User: The target is a thioesterase superfamily protein from Runella.

Target sequence: MSSNAPYCHTIVVSENDIDELNHLNNAVYLHYVQEAATAHWQYAASDALLEAVVWMVRRHEIDYLRQAVAGDTLLVKTWVGKYTAATWDRHYEIYREKDNVLLVKAMSVWVPLDRQTHRIKRIEGELLACFLGGER

Starting minibinder: GKTVEVDVNGFVVEVDYDEVEDAVDIEGYQYLFDLDEDEILEVNILNPESMEFETVLFDKSDIGTSKTVELAGDTLTLNLLS

Advisor: All structures and binding outcomes here are predicted from models of the complex, not measured.

User: What do the binder changes Glu21His, Ala23Val and Leu32Phe do in the first trial?

Advisor: They are predicted to be harmless but no help, so the starting design remains the baseline. In a binder loop, His21 loses the glutamate's backbone hydrogen bonds to target Thr84, Ala85 and Ala86. The larger Val23 and strand residue Phe32 keep touching target Ile120 and now also reach Ala86. Gains and losses may cancel.

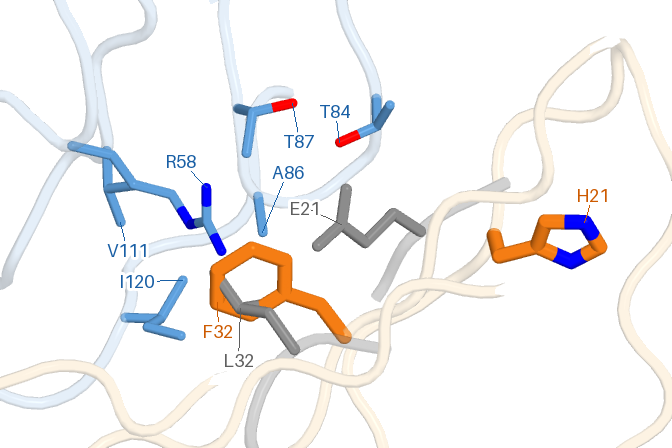
Leu32Phe and Glu21His are shown with target Thr84, Ala86 and Ile120, with old side chains gray, new ones orange and target residues blue. In every panel, a dashed line is a polar contact in that particular model; the text goes by what most predictions agree on, which may be fewer bonds.

User: What about Val6Ile, Val24Ile and Glu49Lys?

Advisor: This design is predicted to bind far better and becomes the baseline. Direct contacts don't explain it: strand residue Ile6 and loop residue Lys49 have no steady partner, and Ile24 only grazes target Arg119. The binder shifts, however, trading contacts from Val20 and Glu21 to target Thr84 for backbone-mediated hydrogen bonds from Glu21, Ala23 and Gln30 to target Arg122, Arg119 and His118, respectively.

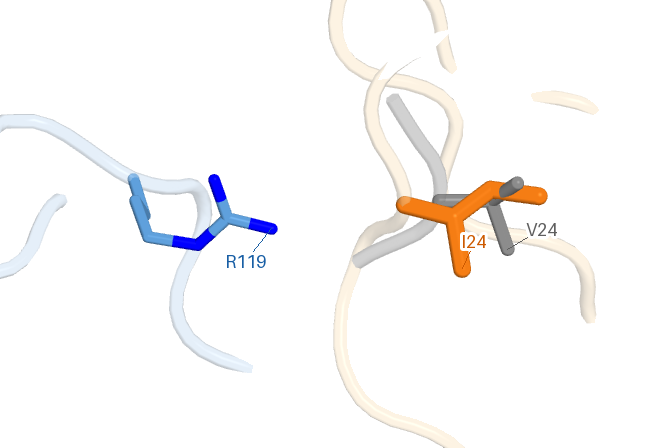
Val24Ile is shown beside target Arg119, with the old binder laid onto the new pose.

User: How do Ile24Val, Asp25Asn and Leu46Glu fare?

Advisor: These strand changes underperform badly in silico, leaving no reliable binding position. In the baseline, Asp25 forms a salt bridge with target Arg119, and Leu46 rests against target Ile120. Neutralizing the first and charging the second plausibly spoils both contacts.

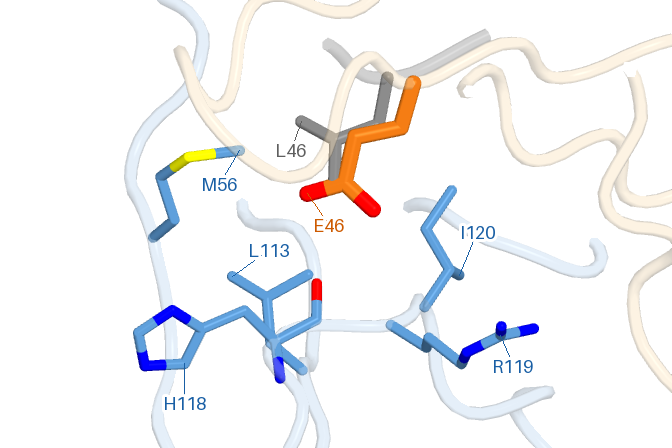
Leu46Glu is shown with target Met56, Leu113 and Ile120.

User: And Glu42Asp, Leu46Asp and Glu54Val?

Advisor: They are expected to hurt greatly, and the binder's placement becomes uncertain. On its strand, Glu42 hydrogen-bonds to target Thr84 and the Ala85 backbone, which a shorter aspartate may not reach. Position 46 again takes a charge where it had a hydrophobic contact, and valine cannot keep Glu54's salt bridge to target Arg58.

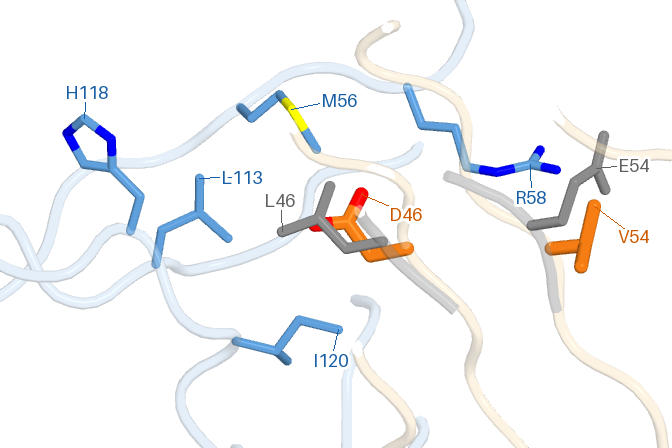
Leu46Asp and Glu54Val appear with target Met56, Arg58 and Ile120.

User: What happens with Ile24Met, Asp25Glu and Glu42Arg?

Advisor: The result is expected to be a much weaker binder. The pose shifts, with Met24 making no steady contact and Glu25 keeping the bridge to target Arg119. Arg42 loses the glutamate's hydrogen bonds and lies near target Arg59, where like charges probably repel.

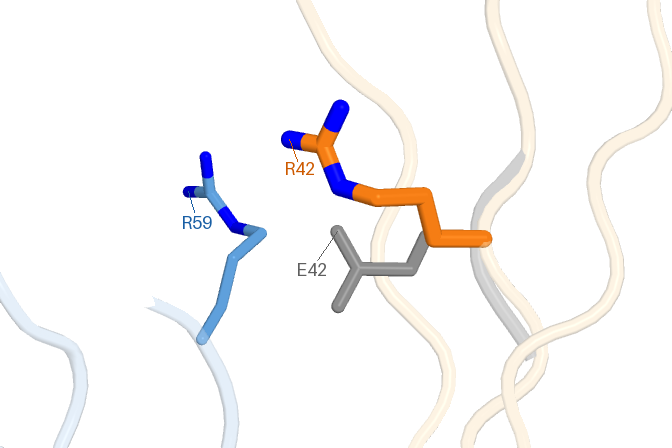
Glu42Arg is shown near target Arg59, with the old binder laid onto the new pose.

User: How about Ala23Val, Asp34Ile and Glu42Lys?

Advisor: This trial is predicted to bind far worse, with no dependable pose. Isoleucine cannot form the salt bridge from strand residue Asp34 to target Arg122, and lysine reverses the charge at 42. Val23 appeared in the neutral first trial, so the lost acids are likelier causes, though the pose has since moved.

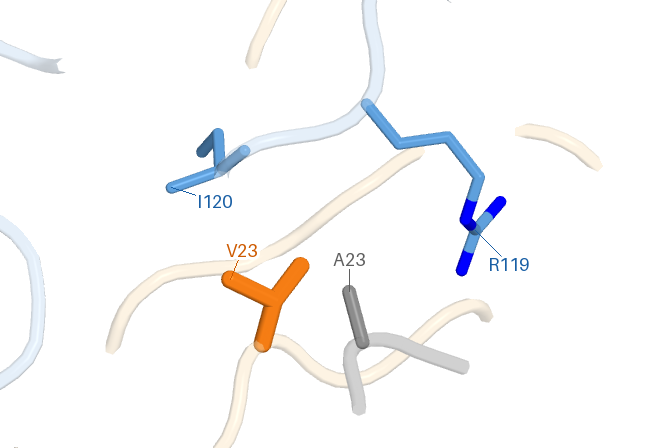
Ala23Val is shown with target Arg119 and Ile120.

User: What do Ala23Glu, Asp25Glu and Asp34Gln give?

Advisor: They are predicted to be very harmful, and the new contacts are uncertain. Glutamine lacks Asp34's charge for target Arg122, while longer side chains at 23 and 25 may fit poorly around target Arg119 despite their complementary charge.

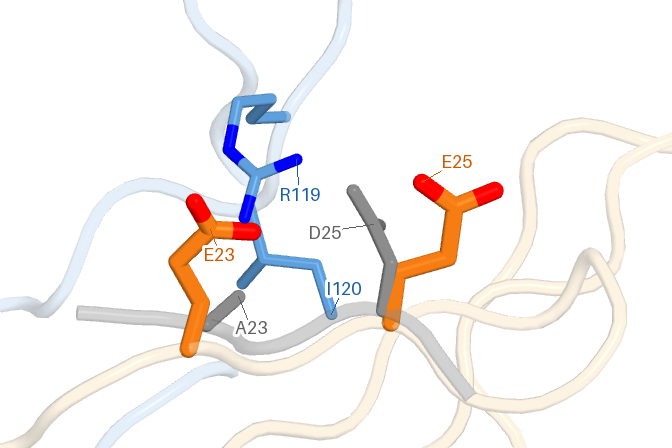
Ala23Glu and Asp25Glu appear by target Arg119 and Ile120, with the variant laid onto the earlier pose.

User: And Glu42Lys, Leu46Pro and Met51Val?

Advisor: The design strongly underperforms in silico and docks differently. Pro46 still meets target Ile120, and Val51 adds target Val54 and His118 to the existing Met56 contact. But Lys42 sits near the like-charged target Arg58, and proline, lacking a backbone NH, may strain its strand.

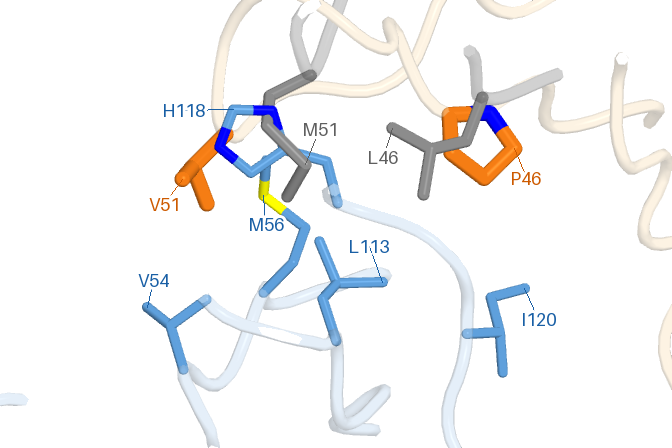
Met51Val and Leu46Pro appear with target Val54, Met56, His118 and Ile120, with the old binder laid onto the new pose.

User: What about Leu32His, Glu42Tyr and Asn44Ile?

Advisor: These are expected to hurt substantially, and no clear binding mode emerges. Leu32 nestles among target Ala85, Ala86, Ile120 and Arg122, a largely nonpolar spot that may suit histidine poorly. Tyr42 removes the hydrogen-bonding carboxylate, and Ile44 puts a branched side chain where asparagine touched target Ala86.

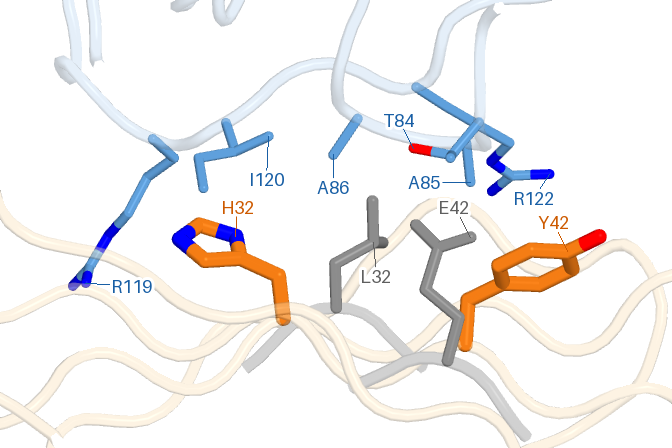
Leu32His and Glu42Tyr are shown with target Thr84, Ala85, Ile120 and Arg122.

User: How do Val20Tyr, Glu21Tyr and Phe53Trp compare?

Advisor: The variant is predicted to bind far worse than the baseline and cannot be placed reliably. Strand residue Phe53 fits among target Met56, Arg58, Ala86, Thr87 and Val111, where tryptophan may be too large. The tyrosines could also disturb the loop's contacts with target Arg122.

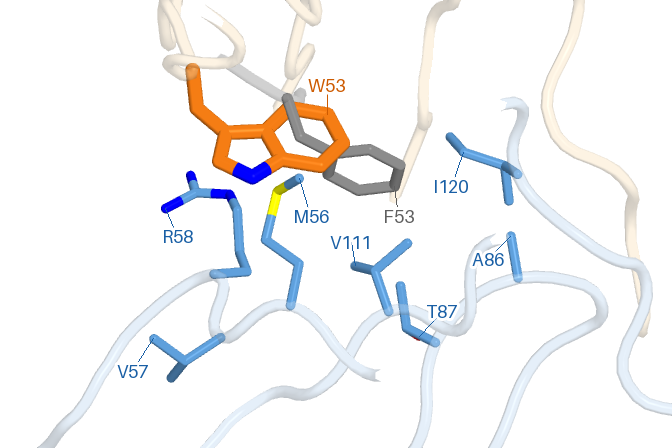
Phe53Trp is shown among target Met56, Arg58, Thr87 and Val111.

User: What if Phe53Trp comes with Leu32Lys and Asp34Asn?

Advisor: That too is expected to be a far weaker binder, with an unresolved pose. Tryptophan cannot be blamed alone: Lys32 brings positive charge to a position beside target Arg122, just as Asn34 removes that arginine's acidic partner.

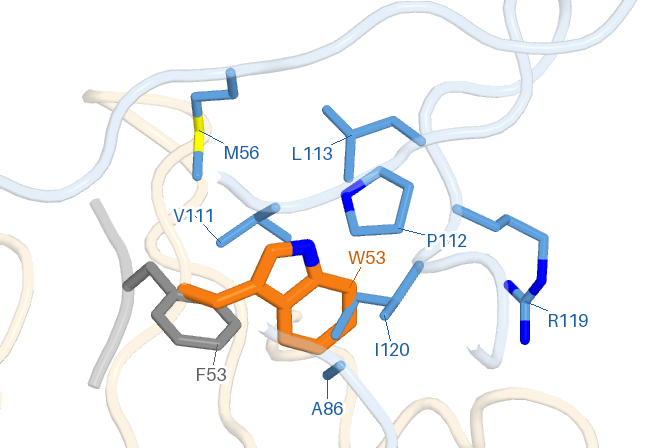
Phe53Trp appears with target Met56, Val111 and Ile120, with the variant laid onto the earlier pose.

User: And Glu42His, Phe53Leu and Glu54Gln?

Advisor: In silico, they underperform by a wide margin. His42 loses steady contact with the target. The smaller Leu53 keeps target Met56, Arg58 and Val111 but loses Ala86, Thr87 and the backbone hydrogen bond to Arg58, suggesting it underfills the site. Gln54 only brushes that arginine.

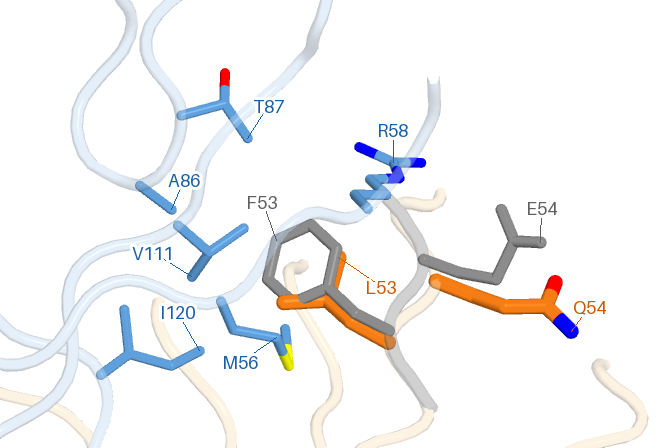
Phe53Leu and Glu54Gln are shown with target Met56, Arg58 and Val111.

User: What comes of Ala23Ser, Gln30Asp and Phe53Arg?

Advisor: The set is predicted to be very harmful, leaving no trustworthy pose. Arginine replaces a hydrophobic ring with a charge that target Arg58 may repel. Aspartate is probably too short to keep strand residue Gln30's hydrogen bonds to the target backbone at His118 and Ile120.

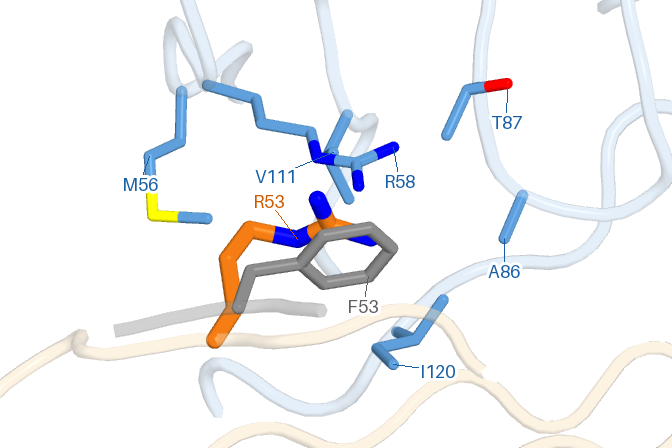
Phe53Arg is shown with target Met56, Arg58 and Val111.

User: How about Val20Pro, Ala23Pro and Glu54Ala?

Advisor: This design outperforms the baseline in silico and replaces it. Pro20 keeps the contact with target Arg122, while Pro23 retains the backbone hydrogen bond to target Arg119 and adds contact with Ile120. The prolines may stiffen the loop in a useful shape. Ala54 gives up the salt bridge to target Arg58, which therefore seems dispensable here.

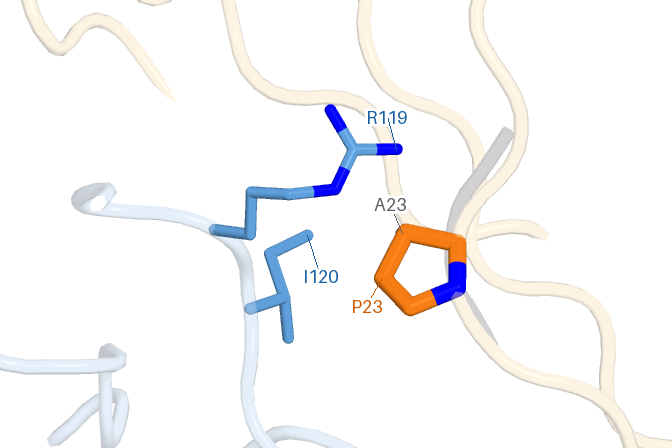
Ala23Pro is shown with target Arg119 and Ile120.

User: What do Glu21Trp, Asp25Phe and Asp34Leu do?

Advisor: They are expected to hurt severely, and the binder finds no convincing position. Both aspartate salt bridges, to target Arg119 and Arg122, become impossible, and hydrophobic bulk is probably a poor substitute along this charged loop.

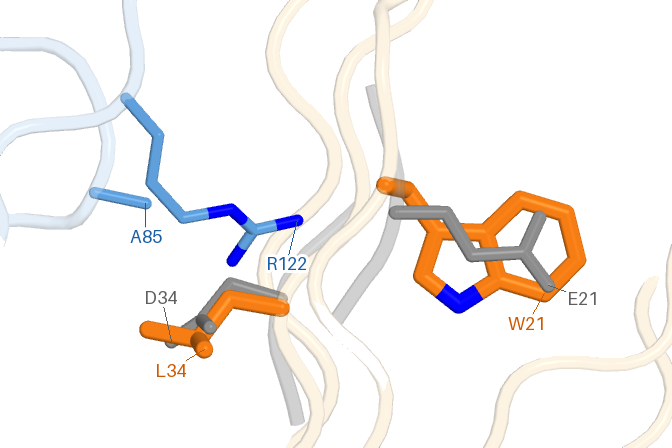
Asp34Leu and Glu21Trp appear with target Ala85 and Arg122.

User: And Asn44Asp, Leu57Phe and Asp62Glu?

Advisor: Together they are predicted to be helpful, giving a new baseline. Asp44 still touches target Ala86, strand residue Phe57 skims target Thr84, and loop residue Glu62 has no steady partner. The benefit may be indirect: Glu42 gains contact with target Ala85 and a hydrogen bond to the Ala86 backbone, although binder Leu32 loses touch with that residue.

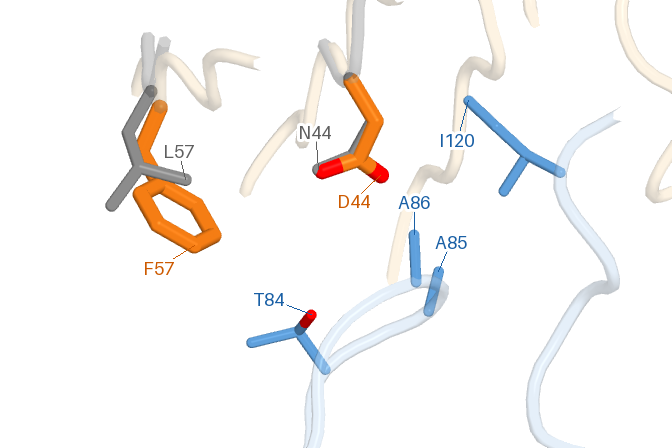
Asn44Asp and Leu57Phe are shown with target Thr84, Ala85 and Ala86.

User: Which design is best overall?

Advisor: The current baseline, which is predicted to bind far better than the start, with a confidently modeled interface. It carries Val6Ile, Val20Pro, Ala23Pro, Val24Ile, Asn44Asp, Glu49Lys, Glu54Ala, Leu57Phe and Asp62Glu.

Final sequence: GKTVEIDVNGFVVEVDYDEPEDPIDIEGYQYLFDLDEDEILEVDILNPKSMEFATVFFDKSEIGTSKTVELAGDTLTLNLLS

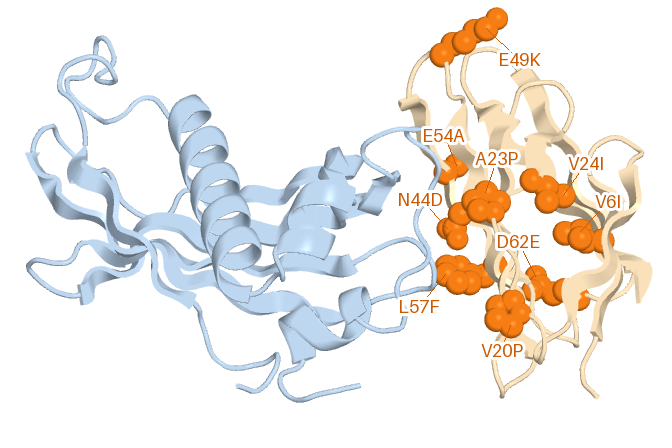
The final complex shows the target in pale blue, the binder in pale orange and the changed side chains as orange spheres.

User: What does this target want from a binder?

Advisor: The predictions favor a hydrophobic center bordered by acids, though each preference is inferred from grouped changes. Binder Phe53 fills the site around target Met56 and Val111, with Met51 alongside, while Leu32 and Leu46 cover target Ile120. Asp25 and Asp34 pair with target Arg119 and Arg122, Glu42 hydrogen-bonds to the target's Thr84 to Ala86 loop, and Gln30 reaches the target's Ile120 backbone. Prolines suit binder loop positions 20 and 23.

The predictions disfavor charged or polar residues at 32 and 46, a larger, smaller or charged side chain at 53, losing the acids at 25 and 34, and replacing Glu42, where a positive charge can end up beside the target's arginines.